# A nanobody against a Cytophagales thioredoxin domain

A phenylalanine on a surface loop is the landmark of this site on a thioredoxin domain-containing protein from Cytophagales. A helix lies to one side of it, and a strand leading toward another helix lies to the other. Nobody has measured binding here: every structure and outcome comes from a predictive model.

Target sequence: MQNRVLYFTSPGCSVCKVLKPKVKSLVEARYPNLEWREINIAEEREIAAQYSVFTVPVLIIELEGKEYVRLIRAFSLDEVQEKTDRIYSLLFEN

Starting nanobody: QVQLVESGGGLVQAGGSLRLSCAASGFTFSIIDLWWYRQAPGKEREWVAAINSEDGSTWYADSVKGRFTISRDNAKNTVYLQMNSLKPEDTAVYYCNVGLLVSGSEEKLYWGQGTQVTVSA

Predicted starting complex, target first:
């Protein structure tokens, strides 16, 4: 089972375009044990639906196959860091 | 406490119709996305339909498109799934699923107990 950050986007989502590089940089720099996975809901509708994602952006933190964090709409980098730090430290730093 | 109760399941012959309801309590429906899923014995749960509570947009799995209709009644905190032209392969336990904002942009998902739908040939 994988430890991942799932970022759900679509081609017509301008908020997603602005947010993606910022969140991806944060995740890659701060959470190296989490794999970044981008899911385009226009191309991977069934995968998105299985995660209950129908509008974008959505960011999901999945640890050992289990969902722990779900951020929707125009979430902030502070929210990503706050929620991810807590669960990341439980698995990788303790 | 958030509670979701599905109802309206039962036994029906192929070609028949059923209407499922999901009644929600213990929260306000102001920003909730609502979904229907189903799970047949020995199979993984699969998505069926979704409705966005803000703009009423709907989405359907290809296997049910044109036969099933999702709708909502915000005054009753209830979502419905009208199932027409039922087939034996629609036999499953049907679950409703809702997302609630719990802080800022964080959403938590809640699941109902499910209602059995059995479609006989």
């Amino acid at each position: 089972m994988q430890n991942r950050v799932l970022y759900f986007t679509s081609p017509g989502c301008s908020v997603c375009k602005v947010l993606k590089p910022k969140v991806k940089s944060l995740v890659e720099a701060r959470y190296p044990n989490l794999e970044w996975r981008e899911i385009n809901i226009a191309e991977e509708r069934e995968i998105a639906a299985q995660y209950s994602v129908f509008t974008v952006p959505v960011l999901i933190i999945e640890l050992e196959g289990k969902e722990y964090v779900r951020l929707i709409r125009a979430f902030s980098l502070d929210e990503v860091q706050e929620k991810t730090d807590r669960i990341y430290s439980l698995l990788f730093e303790n | 406490q958030v509670q979701l109760v599905e109802s309206g399941g039962g036994l029906v012959q192929a070609g028949g119709s059923l209407r499922l309801s999901c009644a929600a309590s213990g929260f306000t429906f102001s920003i909730i996305d609502l979904w229907w899923y189903r799970q047949a014995p020995g199979k993984e749960r699969e998505w069926v339909a979704a409705i966005n509570s803000e703009d009423g947009s709907t989405w359907y799995a290809d296997s049910v498109k044109g036969r099933f209709t999702i709708s909502r009644d915000n005054a009753k905190n209830t979502v419905y799934l009208q199932m027409n032209s039922l087939k034996p392969e629609d036999t499953a336990v049907y679950y409703c699923n809702v997302g609630l904002l719990v802080s800022g942009s964080e959403e938590k998902l809640y699941w109902g107990q499910g209602t059995q739908v059995t479609v006989s040939a």

Numbering runs sequentially along each chain and follows no antibody scheme. In the starting model, binder W35, A50 and W59 gather around that phenylalanine, target F54, while the binder's CDR3 pairs its backbone with target R70 and I72. Each mutant is compared with the parent sequence, meaning the best design up to that point.

## S105T/L109N

Both substitutions fall in CDR3. Binder S105 pairs its backbone with target I72, rests against F75 and hydrogen-bonds to E79, while binder L109 lies against target S52 and R70. With S105T/L109N included, the binder is predicted to fall far short of the parent sequence.

No reliable pose emerges. Asparagine may be too polar to cover the aliphatic stem of target R70, though this pair alone cannot assign blame.

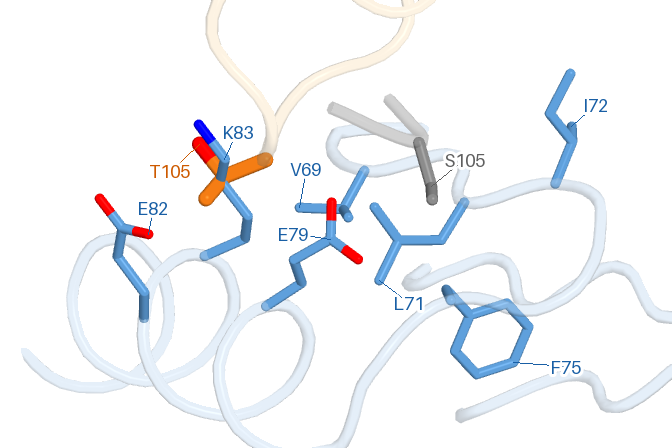
S105T overlaid on the earlier pose near target I72, F75 and E79, with the old side chain gray, the new one orange and target residues blue. Dashes in these pictures mark polar contacts in a single prediction; a bond that most other predictions lack is treated as absent in the text.

## E107G/L109N

Binder E107 in CDR3 makes both a backbone pairing and a salt bridge with target R70 and also touches I72. Binder L109 shares R70 with it. The computed effect of E107G/L109N on binding is strongly unfavorable.

The model cannot place this mutant with confidence. Glycine loosens the backbone and asparagine removes a hydrophobic surface, which together could leave target R70 poorly covered.

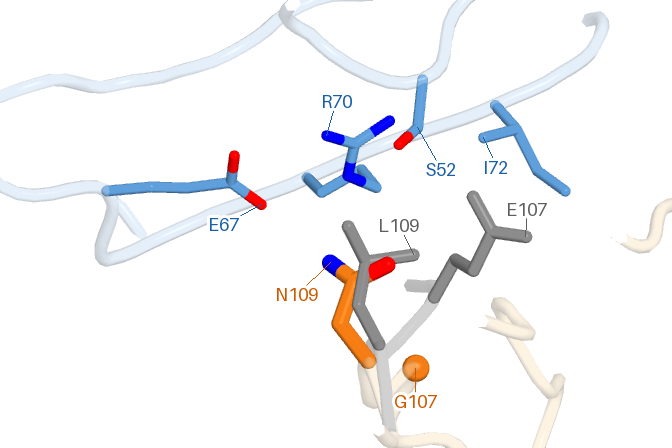
E107G/L109N overlaid on the earlier pose, with target S52, R70 and I72.

## E107Y/L109Q

The same neighbors of target R70 now become an aromatic residue and a longer amide. For this binder, E107Y/L109Q is expected to hinder binding severely.

The nanobody docks differently. Binder Y107 lies against target V15, L19, P57, R73 and F75 and pairs its backbone with F75, while binder Q109 pairs with target R73. The new contacts apparently do not compensate for leaving R70.

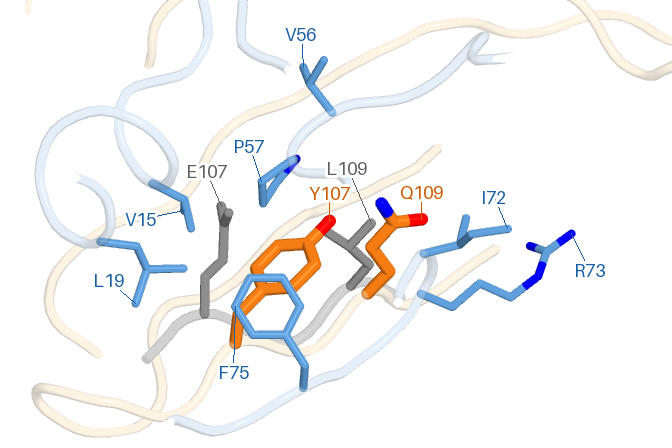
E107Y/L109Q with the old binder overlaid on the new pose, among target V15, L19, P57, R73 and F75.

## N97F/S105E

Binder N97, at the base of CDR3, hydrogen-bonds to target S52, and binder S105 does so to target E79. Versus the parent sequence, N97F/S105E is predicted to be a far weaker binder.

There is no dependable pose. Phenylalanine cannot replace the hydrogen bond, and glutamate would put a negative charge beside target E79. Either could be responsible.

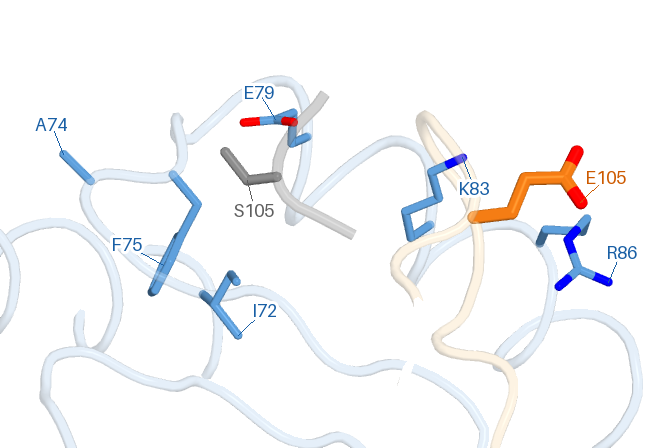
S105E overlaid on the earlier pose, near target F75, E79 and K83.

## N97S/S105A

These substitutions shrink the same binder residues, the partners of target S52 and E79. With N97S/S105A present, the binder is expected to trail the parent sequence badly.

Again the placement is uncertain. Alanine introduces neither bulk nor charge, so the missing hydroxyl at binder position 105 may matter, although the shorter reach at 97 is also a candidate.

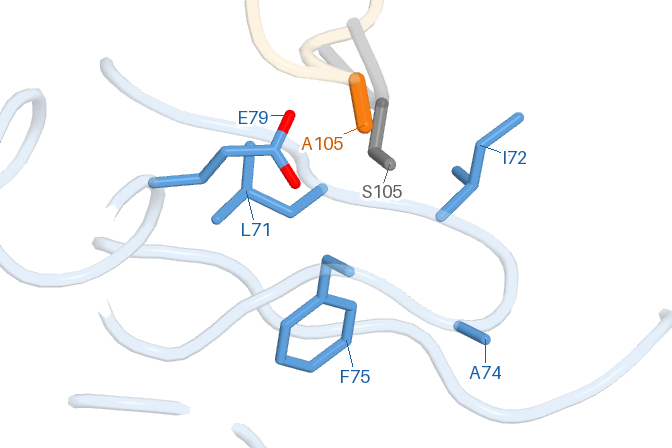
S105A overlaid on the earlier pose, near target I72, F75 and E79.

## I31F/L101W

Binder I31 in CDR1 has no consistent target contact, whereas L101 in CDR3 sits against target I72. The predicted effect of I31F/L101W on binding is very unfavorable.

No convincing complex forms in the model. Tryptophan may fit poorly where leucine meets target I72, or the added phenylalanine may disturb CDR1.

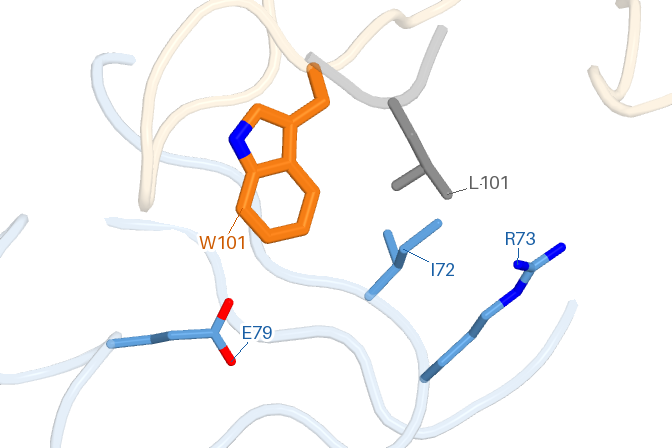
L101W overlaid on the earlier pose, with target I72, R73 and E79.

## F29G/S105T

Binder F29 in CDR1 makes no lasting contact with the target, and binder S105 engages target I72, F75 and E79. For this binder, F29G/S105T is predicted to help binding, and it becomes the parent sequence.

Binder T105 retains the backbone pairing with target I72, the contact with F75 and a side-chain hydrogen bond to E79, though its backbone bond to E79 is gone. G29 still has no steady partner, so the contacts do not explain the gain. Threonine is evidently acceptable here, which casts suspicion on L109N in the first mutant.

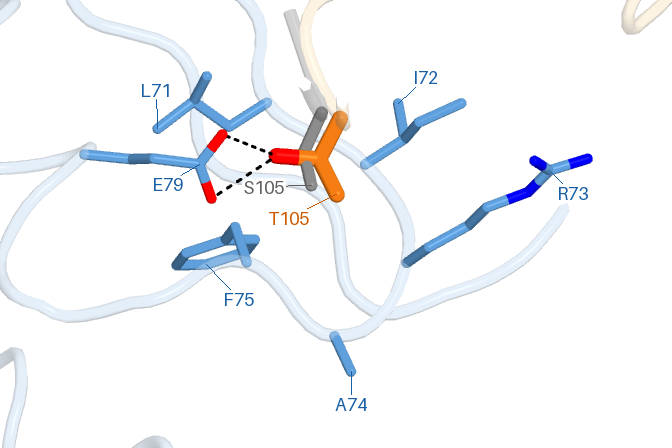
S105T beside target I72, F75 and E79.

## N52P/E106Y

In the new parent sequence, binder N52 in CDR2 touches target F54. Binder E106 in CDR3 touches target L71 and forms a salt bridge with K83. Versus the parent sequence, N52P/E106Y is expected to bind much more weakly.

The model finds no trustworthy pose. Proline could distort CDR2 beside target F54, and tyrosine gives up the charge that complements K83.

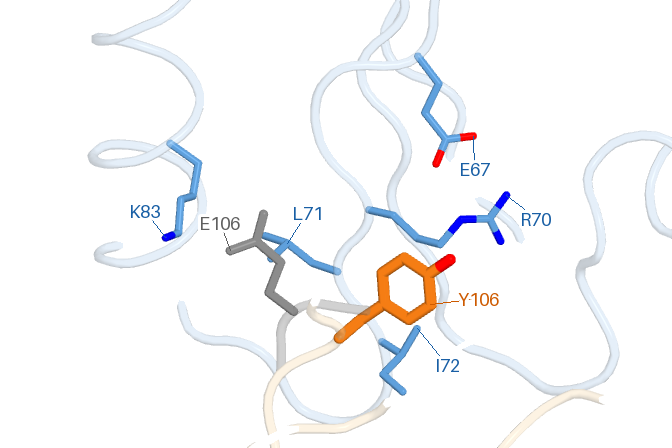
E106Y overlaid on the earlier pose, near target L71 and K83.

## L101M/L109D

Both CDR3 leucines are replaced, L101 against target I72 and L109 against target S52 and R70. With L101M/L109D included, predicted binding drops far below that of the parent sequence.

The pose is unresolved. Aspartate might look like a natural partner for target R70, but leucine probably serves by covering the arginine's nonpolar stem. The more flexible methionine may also contribute to the loss.

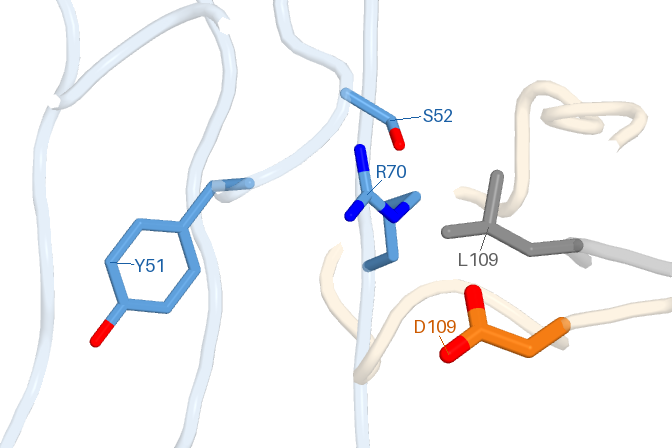
L109D overlaid on the earlier pose, with target Y51, S52 and R70.

## I32V/L109Y

Binder I32 in CDR1 rests on target I72, and binder L109 on target S52 and R70. The modelled effect of I32V/L109Y on binding is unfavorable.

The nanobody moves, leaving its V32 grazing target K22 and its Y109 against target L77 and D78. A large ring may not fit the space that leucine occupies.

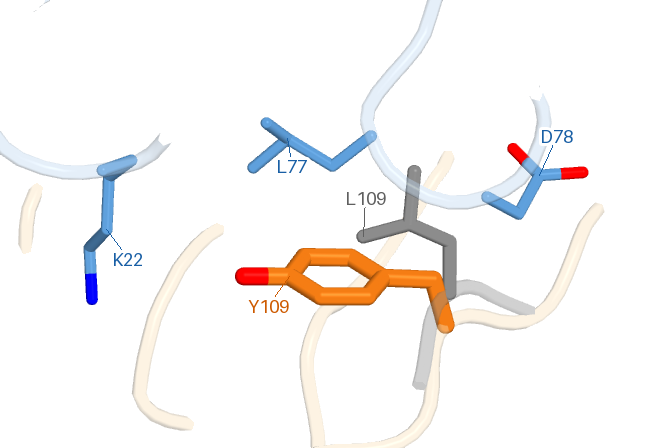
L109Y with the old binder overlaid on the new pose, near target K22, L77 and D78.

## I32V/T58L

Binder I32, the CDR1 contact with target I72, is again shortened, this time alongside a change at CDR2 residue T58, which only brushes target F54. For this binder, I32V/T58L is computed to help binding, and it is carried forward as the parent sequence.

Binder V32 still meets target I72, and L58 remains peripheral. Binder D33 gains hydrogen bonds to the backbone of target F54 and T55 and to the T55 side chain, while binder E106 loses touch with target L71. CDR1 may be settling closer to the target loop, but neither substitution can take sole credit. Since valine is accommodated here, L109Y is the likelier cause of the previous mutant's displacement.

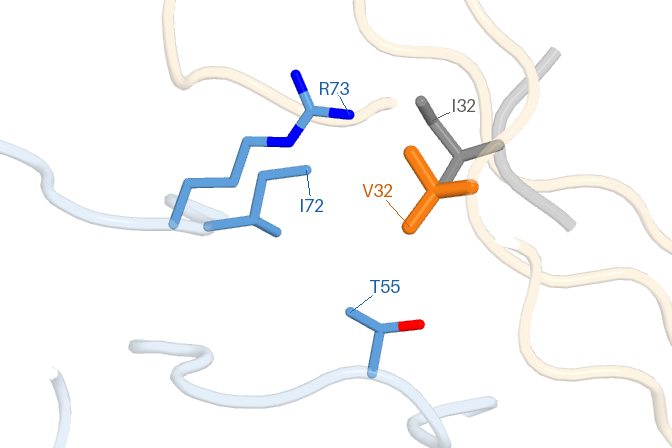
I32V with target T55, I72 and R73.

## T105S/E107M

Binder T105, which contacts target I72, F75 and E79, returns to serine, and methionine replaces binder E107, the salt-bridge partner of target R70. Versus the parent sequence, T105S/E107M is predicted to bind about equally well, and it is not adopted.

Binder S105 recovers its backbone bond to target E79. Binder M107 loses the salt bridge but preserves the backbone pairing with R70 and the packing against R70 and I72. Unless the substitutions offset each other, a long, unbranched side chain seems to matter more than charge at 107.

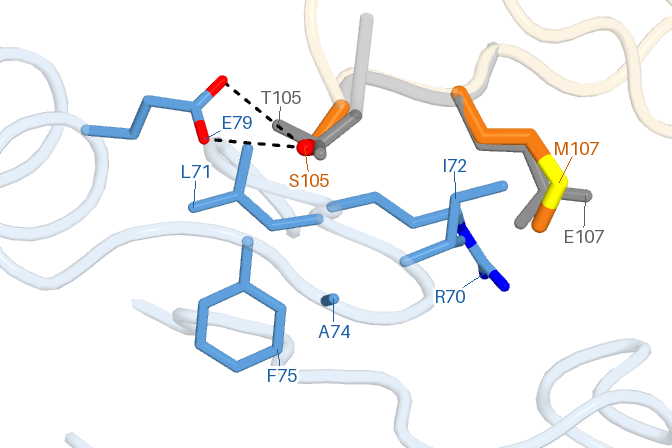
T105S/E107M along target R70, I72, F75 and E79.

## N52G/L101Q

Binder N52 now lies against target F54 and hydrogen-bonds to its backbone and to T55. Binder L101 covers target I72. With N52G/L101Q present, the binder is expected to underperform the parent sequence by a wide margin.

No pose is well supported. Glycine removes the amide that reaches the target loop, and glutamine offers a polar group to hydrophobic I72, so both sides of the interface probably suffer.

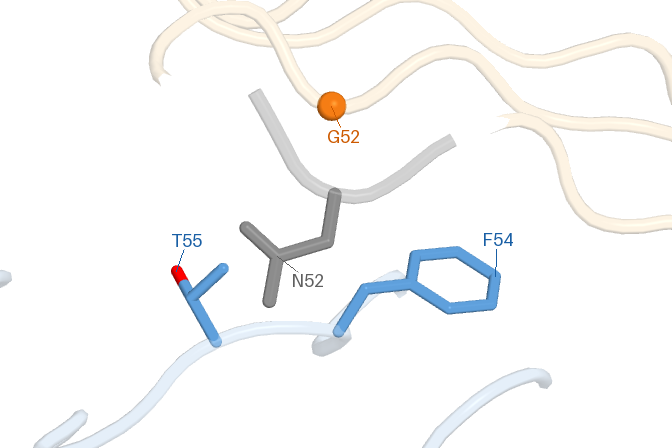
N52G beside target F54 and T55.

## I51L/E54L

In CDR2, binder I51 skims target F54, while binder E54 touches target T55 and forms a salt bridge with R73. The predicted effect of I51L/E54L on binding is unfavorable.

Binder L51 stays marginal and L54 hardly reaches target R73. Binder D33 loses its hydrogen bonds to target F54 and T55, although binder N97 regains target S52 and binder E106 regains target L71. The salt bridge may help hold this edge of the binder against the loop.

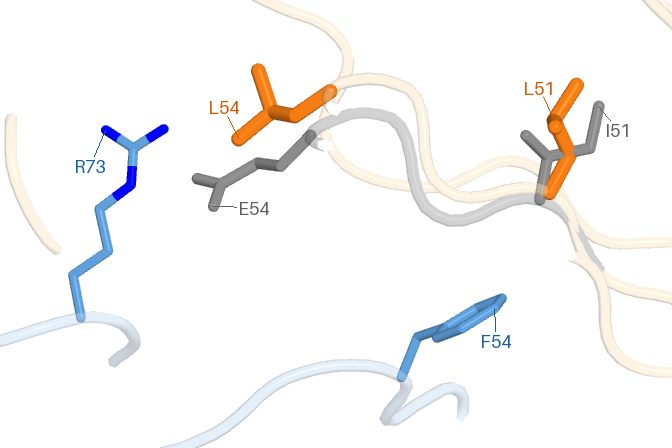
I51L/E54L with the old binder overlaid on the new pose, near target F54 and R73.

## A50N/S57A

Binder A50 and S57 are small CDR2 residues that both touch target F54. For this binder, A50N/S57A is expected to hinder binding.

Binder N50 keeps that contact and A57 loses it. Binder D33 releases target F54 and binder V32 leaves target I72, while binder W47, W59 and N97 pick up target F54, T55 and S52, respectively. The larger asparagine may be nudging the phenylalanine away from CDR1.

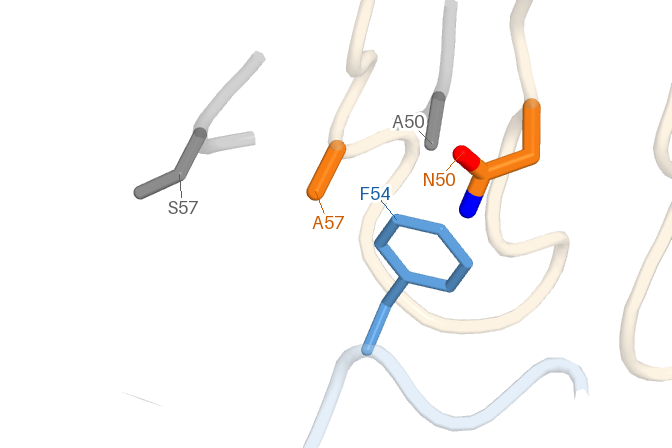
A50N/S57A around target F54.

## E54Y/L109G

These substitutions remove the binder's E54 salt bridge to target R73 and its L109 packing against target S52 and R70. Versus the parent sequence, E54Y/L109G is predicted to be a much weaker binder.

The pose changes, with binder Y54 lacking any stable contact and G109 just grazing target D78. Losing supports at separate parts of the site probably lets the nanobody slip.

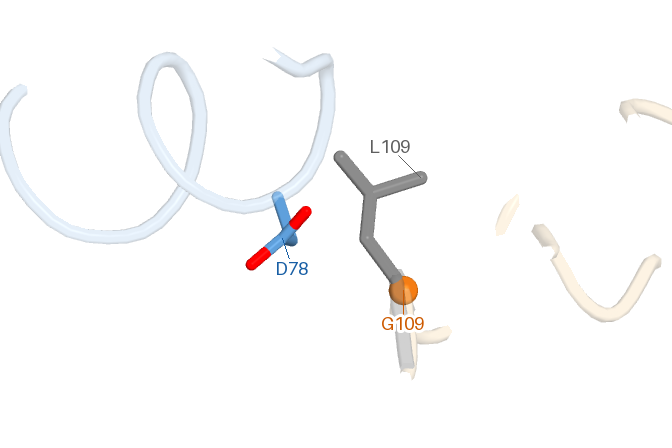
L109G with the old binder overlaid on the new pose, near target D78.

## The resulting design

The best design carries F29G/I32V/T58L/S105T. It has a confidently modelled interface and is predicted to bind far better than the starting nanobody.

Final sequence: QVQLVESGGGLVQAGGSLRLSCAASGFTGSIVDLWWYRQAPGKEREWVAAINSEDGSLWYADSVKGRFTISRDNAKNTVYLQMNSLKPEDTAVYYCNVGLLVSGTEEKLYWGQGTQVTVSA

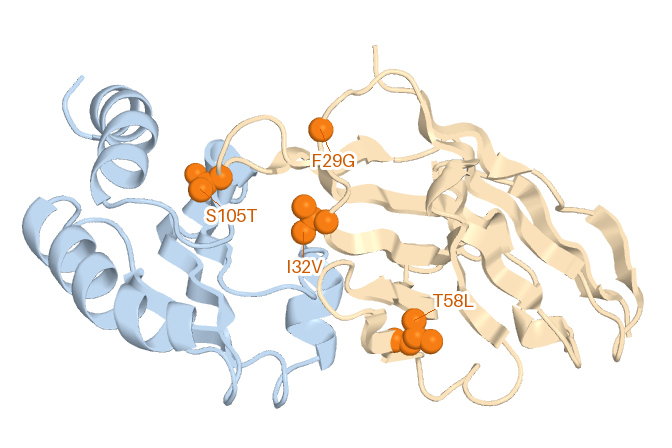
The whole final complex, with the target pale blue, the binder pale orange and side chains that differ from the start as orange spheres.

## What the target wants

The predictions favor enclosing target F54 with the aromatic binder residues W35 and W59 and the small A50 and S57. Binder D33 and N52 supply short polar side chains for hydrogen bonds to target F54 and T55, and binder E54 supplies an acid for target R73. Framework Y37 and W47 hold the adjacent helix around target A49.

Along the target strand, the models favor backbone pairing from binder positions 105 and 107, with a small hydroxyl side chain at 105 for target E79 and a long glutamate or methionine at 107. Target I72 suits aliphatic partners such as binder V32 and L101, and target K83 is matched by binder E106.

Replacing binder L109 is the clearest thing to avoid, since every mutant that does so is predicted to bind worse and loses the original pose. Changes at binder L101, N52, E54 and N97 also appear only in mutants with weaker predicted binding. All were tested alongside another substitution, so these are cautions rather than isolated effects. The predicted gains come with conservative changes at contacting residues, paired with substitutions at or beyond the rim of the interface.